Q: The target is the molybdopterin synthase sulfur carrier subunit: MDRRGDRGSRQRRGAPCGNGTRVHVTVRLFARLREIAGAAELSRQLPDDATAGDAWNALAMEYPGLADYARSVSCAVNETYSRFTTRLHDGDEVAFLPPVSGG

The starting antibody Fv, numbered sequentially along each chain, is: VH: EVQLVQSGAEVKKPGESLKISCKGSGYDFSLLTIGWVRQMPGKGLEWMGYIQLIFSKTRYSEKFKVQVTISADKSISTAYLQWSSLKASDTAMYYCARSYLTTTPSIYFDVWGQGTLVTVSS VL: DIVMTQTPLSLSVTPGQPASISCRSSQSLVDDEGDNFLHWYLQKPGQSPQLLIYEASNRFSGVPDRFSGSGSGTDFTLKISRVEAEDVGVYYCMQSLDGLITFGQGTKVEIK

The predicted pose of the binder on its target:
Amino acid sequence: MDRRGDRGSRQRRGAPCGNGTRVHVTVRLFARLREIAGAAELSRQLPDDATAGDAWNALAMEYPGLADYARSVSCAVNETYSRFTTRLHDGDEVAFLPPVSGG
Amino acid sequence: EVQLVQSGAEVKKPGESLKISCKGSGYDFSLLTIGWVRQMPGKGLEWMGYIQLIFSKTRYSEKFKVQVTISADKSISTAYLQWSSLKASDTAMYYCARSYLTTTPSIYFDVWGQGTLVTVSS
Amino acid sequence: DIVMTQTPLSLSVTPGQPASISCRSSQSLVDDEGDNFLHWYLQKPGQSPQLLIYEASNRFSGVPDRFSGSGSGTDFTLKISRVEAEDVGVYYCMQSLDGLITFGQGTKVEIK
């Protein structure tokens, strides 16, 4: 555990340092979402209390075209369909899937 | 429209193998979950298992876990249910059905195939 | 395994009268977010099952408003406010908690 990150440069932004740790997640994007971000897989570091929804929101700020899907996107954590309130842990994979259209 | 079309009726003998199919059309098949449901003559519905196509991941009912294999070929939008050795007690109607994923991680089947009747008798 | 129990198993209804079908689970079907993983299907004679109600109370697209679902946790009810001839068939509840699936035994609804 690197305590320098907890006290030094990470005192930015008023994340109340939870326990000061961060989680490293892999984000997978499918279909239209992949096209918008220009990547099928991304690596991100998030606060240790981050949820799948926090991961989505961070990506939607980075890639504004994703925001149009916010009401219809679904997610899976470690290949299990999950709610956006699902807490992420270090090493998790979170996938975001666009809605299924008919025809 | 999204449709699921199943392979035709089968008449088999005990001990024979069988693979029945469920072909989807319409939207991207690889984003769906395809489930298999058995209905024995005059009986209710029994869930056998499903495949989550986006991850190529299967899940089985404990009752059927060692009796059948669920698989898919995404390139031709087809899911399969397979027996290595049929028994007379496998005589039933078999349905495939898709699950439509929403923001709630709930599986429910909104489109169903027409069913495949399998008759196993000597 | 979660056991799903339907009552009654058979129901004869005078046309235009209401019908009510109960579904009880051996375990709570509500998750931490308050959603119920319970769904209702109708299988008309000679047809594949069709979805009526998802997540306890949500009417699927195209389903007439005479169908309604209610309940939470372990006790769920499907109501038909005015039964019509086209409503005959076998009604099933289905749970999908934790990605495992169990159907109830079915309730046969007939017109008398």

A: Every structure and change in binding described here is predicted, not measured.

Q: Does P to E at heavy-chain position 105 undermine what the starting design does well?

A: Yes, it is predicted to. The proline, in CDR-H3, rests against target Y81, S82 and R83. The glutamate cannot be placed reliably, so the cause is uncertain, but a nearby arginine is evidently not enough to make an acid fit.

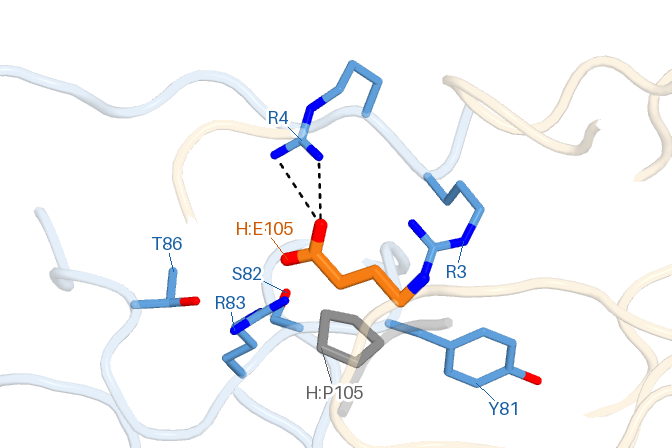
Heavy-chain P105E near target Y81, S82 and R83, with the old side chain gray, the new one orange and target residues blue. The close-ups each come from a single predicted structure, whose polar contacts are dashed; only those that persist from model to model count as bonds in the text.

Q: How does L to E at heavy-chain position 101 compare with the parent, the best design so far?

A: It probably matches it. This CDR-H3 leucine touches target S74 and Y81. Glutamate keeps only Y81, and heavy-chain Y100 loses target V100, at no clear cost. The parent stays.

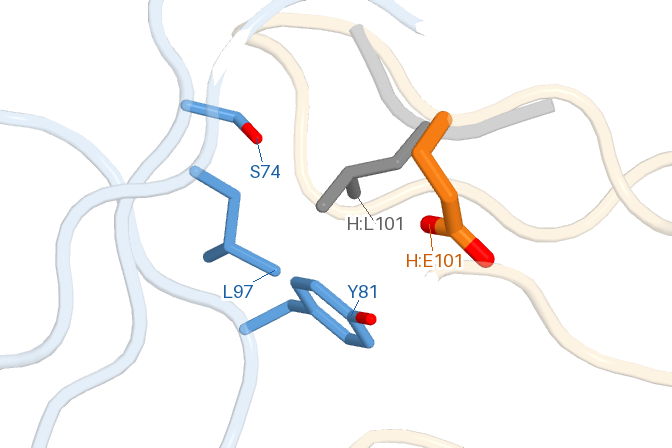
Heavy-chain L101E beside target S74, Y81 and L97.

Q: How would binding shift with G to Q at light-chain position 99?

A: It is predicted to strengthen. Glycine has no side chain and makes no lasting contact from this spot in CDR-L3. Glutamine reaches target Y81, lying against it and hydrogen bonding to its backbone, which plausibly explains the gain. The change is carried forward.

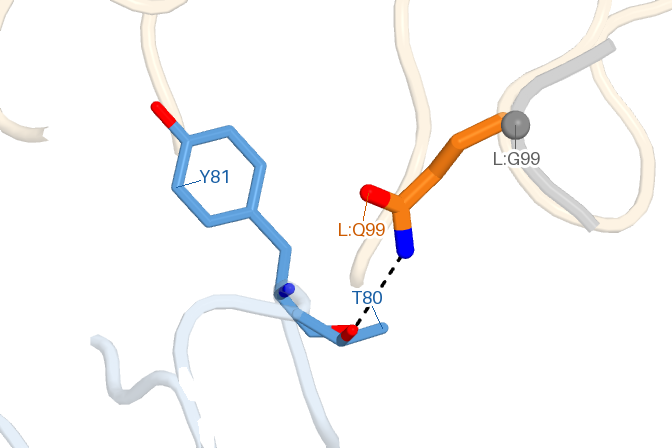
Light-chain G99Q beside target T80 and Y81.

Q: Does F to L at heavy-chain position 55 undermine the new parent?

A: Yes, the predicted loss is large. The CDR-H2 phenylalanine lies against target A76, E79 and A95, whereas leucine has no dependable placement. Both are hydrophobic, so the ring's size and flat shape may be what matters.

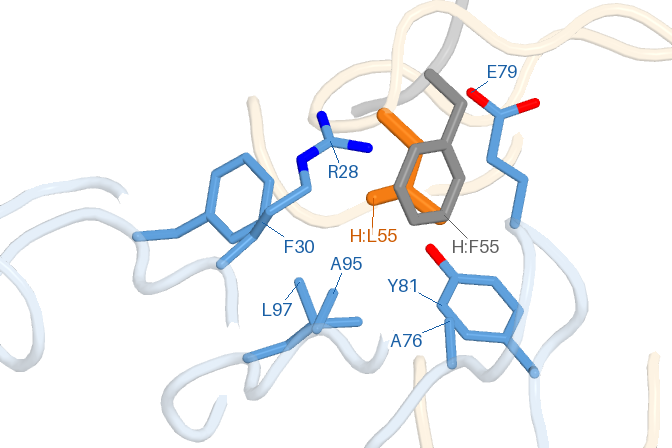
Heavy-chain F55L among target F30, A76, E79 and A95.

Q: Evaluate F to R at heavy-chain position 55 together with D to S at light-chain position 35.

A: The pair probably falls far short of the parent. It removes both the ring and a CDR-L1 aspartate that forms a salt bridge with target R83. Neither replacement is modelled with confidence, and the blame cannot be divided.

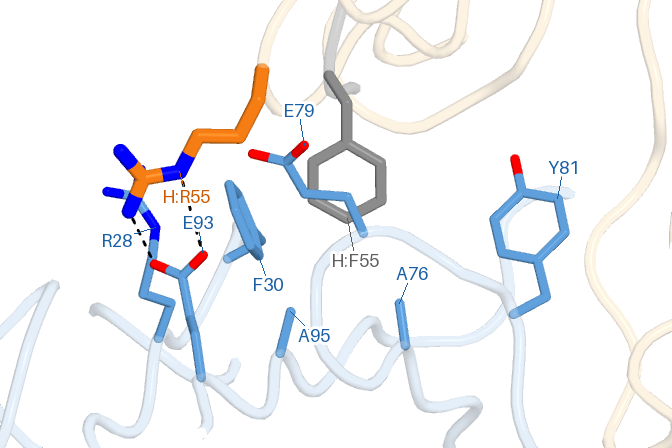
Heavy-chain F55R near target A76, E79, E93 and A95.

Q: What happens to binding with I to Y at heavy-chain position 54 and F to E at position 55?

A: It is expected to weaken. Tyrosine keeps the isoleucine's contacts with target F30 and L97 and adds A76 and Y81. Glutamate forms a salt bridge with target R28, but gives up A76 and A95 and sits near the acidic E79 and E93. Repulsion and the missing ring may outweigh the gains, though this step isolates neither change.

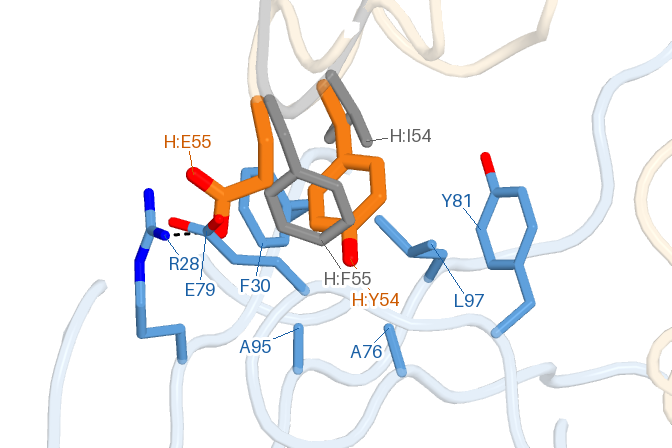
Heavy-chain I54Y and F55E among target R28, F30, E79, Y81 and L97.

Q: Does Y to A at heavy-chain position 27 undercut the parent?

A: No, it is predicted to keep pace. The CDR-H1 tyrosine only grazes target S101, so there seems little to lose when alanine falls out of reach. Elsewhere, heavy-chain D28 meets target V100, and light-chain D35 stops packing against target R83. The change is not kept.

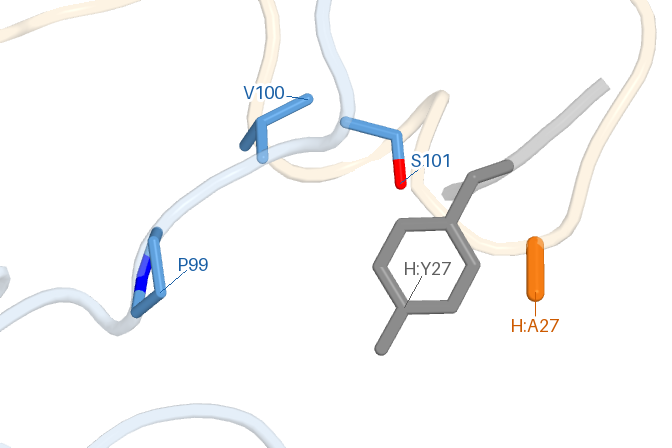
Heavy-chain Y27A near target P99, V100 and S101.

Q: How does Y to E at heavy-chain position 100 measure up?

A: It probably equals the parent, which stays. Either side chain lies against target V100, suggesting that this CDR-H3 contact needs no ring. Heavy-chain T33 loses a hydrogen bond to target Y81 and heavy-chain L101 leaves target S74, without an evident penalty.

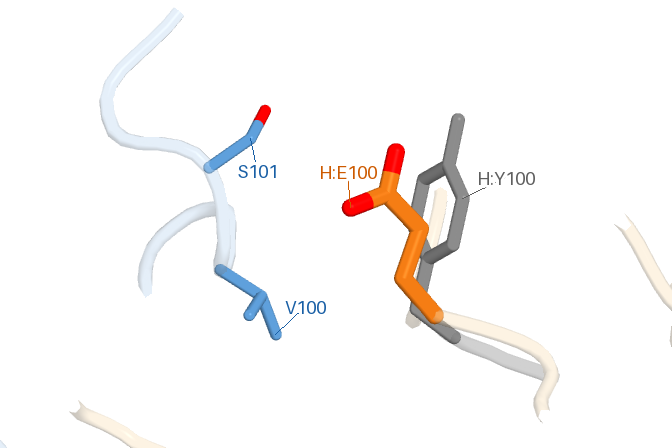
Heavy-chain Y100E beside target V100 and S101.

Q: How would binding respond to Y to S at heavy-chain position 27?

A: No real shift is predicted. Like alanine, serine gives up the faint touch on target S101 and finds no stable partner. The ring seems dispensable in this parent, but removing it gains nothing, so it stays.

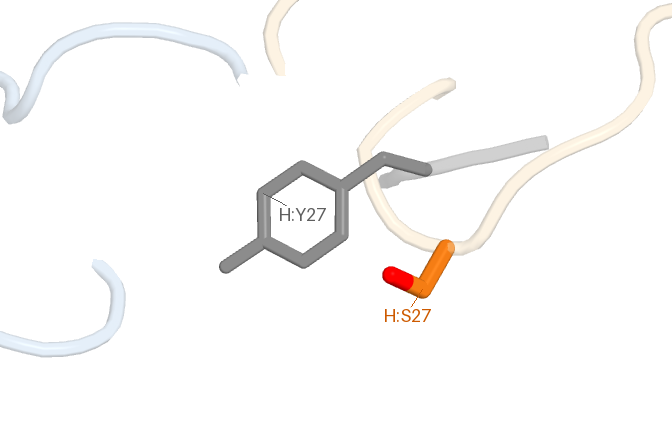
Heavy-chain Y27S, with the old binder laid onto the new pose and no target residue close enough to draw.

Q: Do F to N at heavy-chain position 55 and P to L at heavy-chain position 105 undermine the parent?

A: Yes, severely, by the prediction. The ring against target A76, E79 and A95 goes, along with the proline against target Y81 to R83. Where the new side chains settle is unclear. The result agrees with the earlier losses at both positions, without showing which costs more.

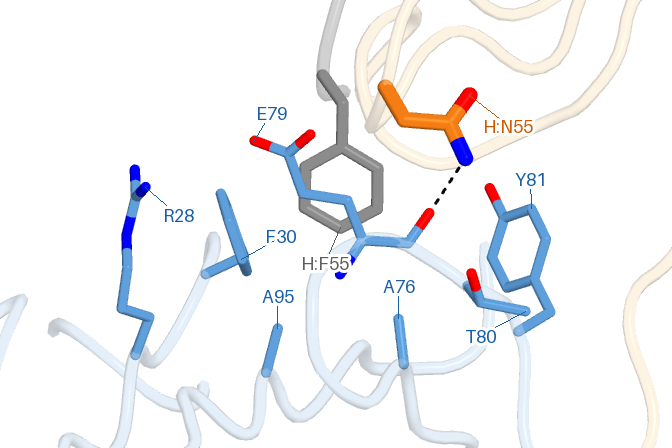
Heavy-chain F55N among target A76, E79, Y81 and A95.

Q: Evaluate F to Q at light-chain position 37 against the parent.

A: It probably underperforms. The CDR-L1 phenylalanine only brushes target R83, and glutamine makes no persistent contact. Light-chain D35 loses its packing against that arginine, and heavy-chain T33 its bond to target Y81, although heavy-chain V2 and T104 pick up target G102 and R83, respectively. The ring may help by positioning its neighbours.

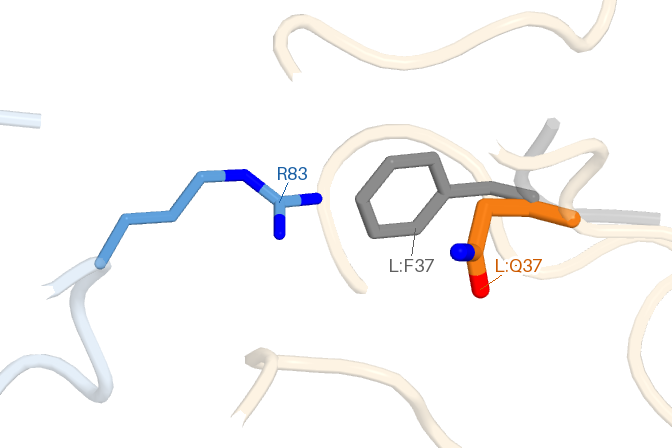
Light-chain F37Q near target R83.

Q: How would D to L at light-chain position 31 affect binding?

A: Modelled binding weakens. The CDR-L1 aspartate forms a salt bridge with target R83, which the uncharged leucine merely skims. Light-chain E33 takes up a salt bridge with the same arginine, but apparently does not make up the difference.

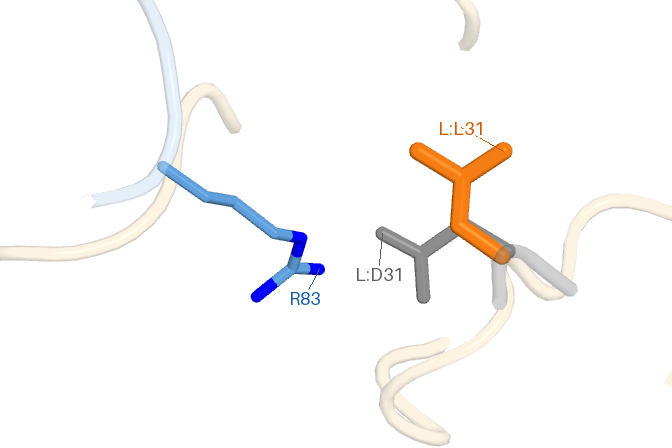
Light-chain D31L near target R83.

Q: Does L to K at heavy-chain position 31 compromise the parent?

A: No, it is expected to stay level. The CDR-H1 leucine lightly touches target A31, P98 and V100, while lysine settles against V100. Heavy-chain F55 gains target F30, and heavy-chain T102 a backbone hydrogen bond to target S74. However, heavy-chain T33 loses its bond to target Y81, and light-chain Q99 its packing there. These may cancel out, and the parent stays.

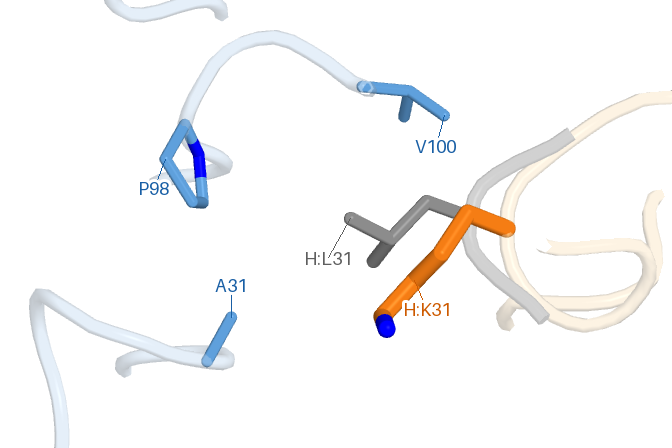
Heavy-chain L31K beside target A31, P98 and V100.

Q: How does F to E at light-chain position 37 compare with the parent?

A: It probably does worse. Glutamate holds no contact with the target, and light-chain D35 loses both its packing and its salt bridge with target R83. Heavy-chain hydrogen bonds rearrange too, with gains at K57 and T102 and a loss at T33. Both replacements at this position disturb light-chain D35, which supports an indirect role for the ring.

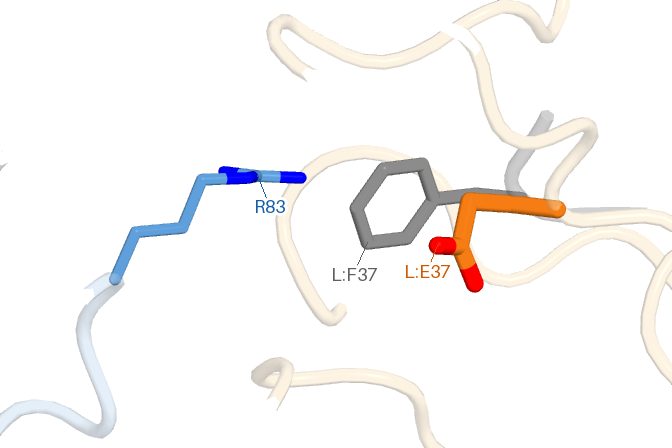
Light-chain F37E near target R83.

Q: How would binding shift with L to M at heavy-chain position 31?

A: It is predicted to stay about the same. Methionine lies against target L97, P98 and V100, and heavy-chain F55 and T102 gain the same contacts as with lysine. Yet heavy-chain L32 loses target V100, and heavy-chain T33 its bond to target Y81. Fuller local packing brings no net benefit, so leucine remains.

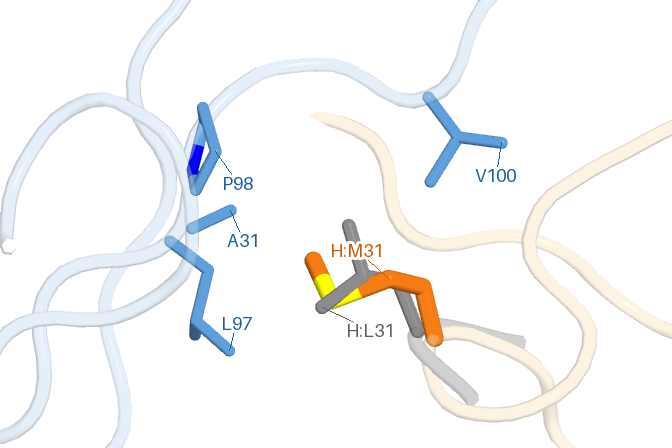
Heavy-chain L31M beside target A31, L97, P98 and V100.

Q: Does L to R at heavy-chain position 101 undermine what the parent does well?

A: No, it is predicted to build on it. Arginine keeps the contact with target Y81, adds L97, and hydrogen bonds to target S74 and the backbone of L97 and P98. Its long stem seems to stand in for leucine while its tip donates hydrogen bonds, which neither leucine nor glutamate offers. Among other adjustments, heavy-chain Y100 bonds to the backbone of target V100 and heavy-chain F55 reaches target F30, while heavy-chain P105 leaves target S82. This becomes the parent.

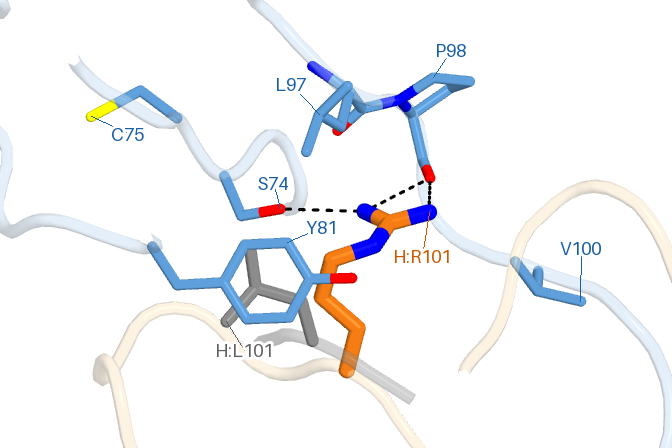
Heavy-chain L101R among target S74, Y81, L97 and P98.

Q: Evaluate I to P at heavy-chain position 54 together with V to L at light-chain position 30.

A: The pair probably outperforms the parent by a wide margin. Proline touches target F30 and L97, as isoleucine does, and neither light-chain residue has a regular target contact. Heavy-chain Y27, L31 and Q52 gain target V100, F30 and Y81, respectively, while light-chain Q99 loses its packing against target Y81. Proline restricts the backbone and may hold CDR-H2 in a favorable shape, but neither change can be credited alone. Both are carried forward.

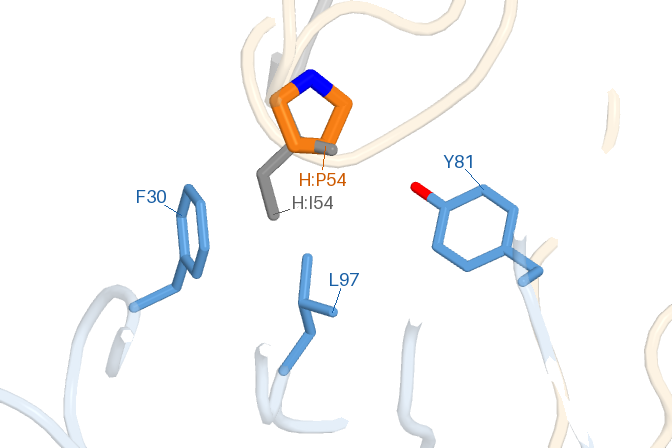
Heavy-chain I54P beside target F30, Y81 and L97.

Q: How would binding shift with P to L at heavy-chain position 54?

A: It is predicted to weaken sharply, so proline stays. Leucine still touches target F30 and L97, but heavy-chain L31 and F55 lose target F30, and heavy-chain K57 no longer rests against target E79. This suggests that proline helps to arrange the surrounding interface.

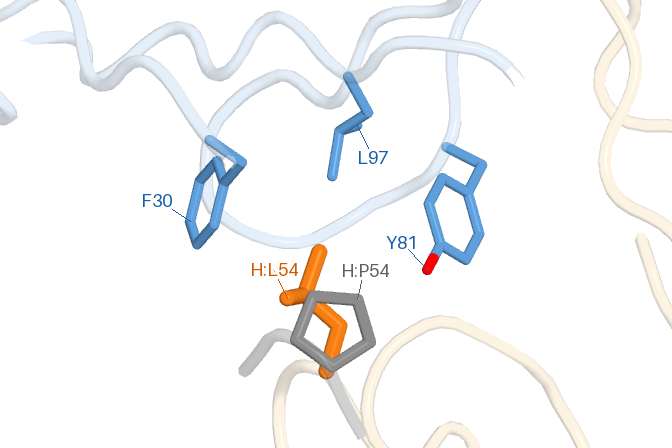
Heavy-chain P54L beside target F30, Y81 and L97.

Q: Which design ranks best overall?

A: The one with heavy-chain I54P and L101R and light-chain V30L and G99Q. It is predicted to bind far better than the start, with a confidently modelled interface.

Its sequence is: VH: EVQLVQSGAEVKKPGESLKISCKGSGYDFSLLTIGWVRQMPGKGLEWMGYIQLPFSKTRYSEKFKVQVTISADKSISTAYLQWSSLKASDTAMYYCARSYRTTTPSIYFDVWGQGTLVTVSS VL: DIVMTQTPLSLSVTPGQPASISCRSSQSLLDDEGDNFLHWYLQKPGQSPQLLIYEASNRFSGVPDRFSGSGSGTDFTLKISRVEAEDVGVYYCMQSLDQLITFGQGTKVEIK

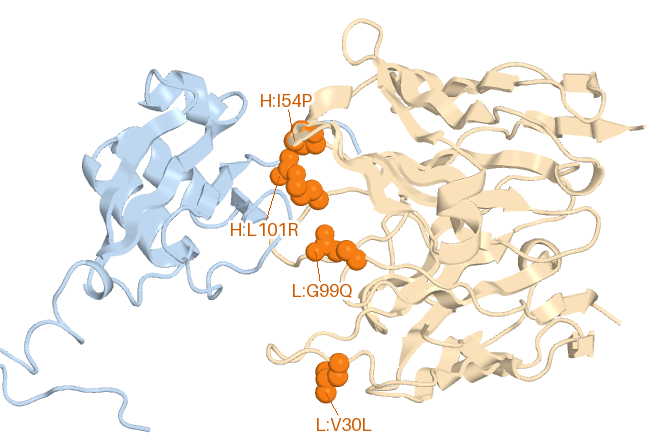
The whole final complex, with the target pale blue, the binder pale orange and side chains that differ from the start as orange spheres.

Q: What does this target want from a binder?

A: The predictions favor hydrophobic cover for the strand residues F30, A76, A95 and L97 of the target, supplied by proline at heavy-chain 54 and phenylalanine at 55. Leucine is a poor substitute at either, and every variant that replaces this phenylalanine fares worse.

They also favor long hydrogen-bond donors that reach the target's backbone: arginine at heavy-chain 101 for target L97 and P98, and glutamine at light-chain 99 for target Y81. Around target R83, they prefer aspartate at light-chain 31, phenylalanine at light-chain 37 and proline at heavy-chain 105. Light-chain D35 adds a salt bridge, though it is never changed alone.

They argue against adding an acid simply because that arginine is near, as at heavy-chain 105 or light-chain 37, and against assuming that a lightly touching ring is expendable. Heavy-chain 27, 31 and 100 tolerate the replacements tried in an earlier parent, but none of those improves predicted binding.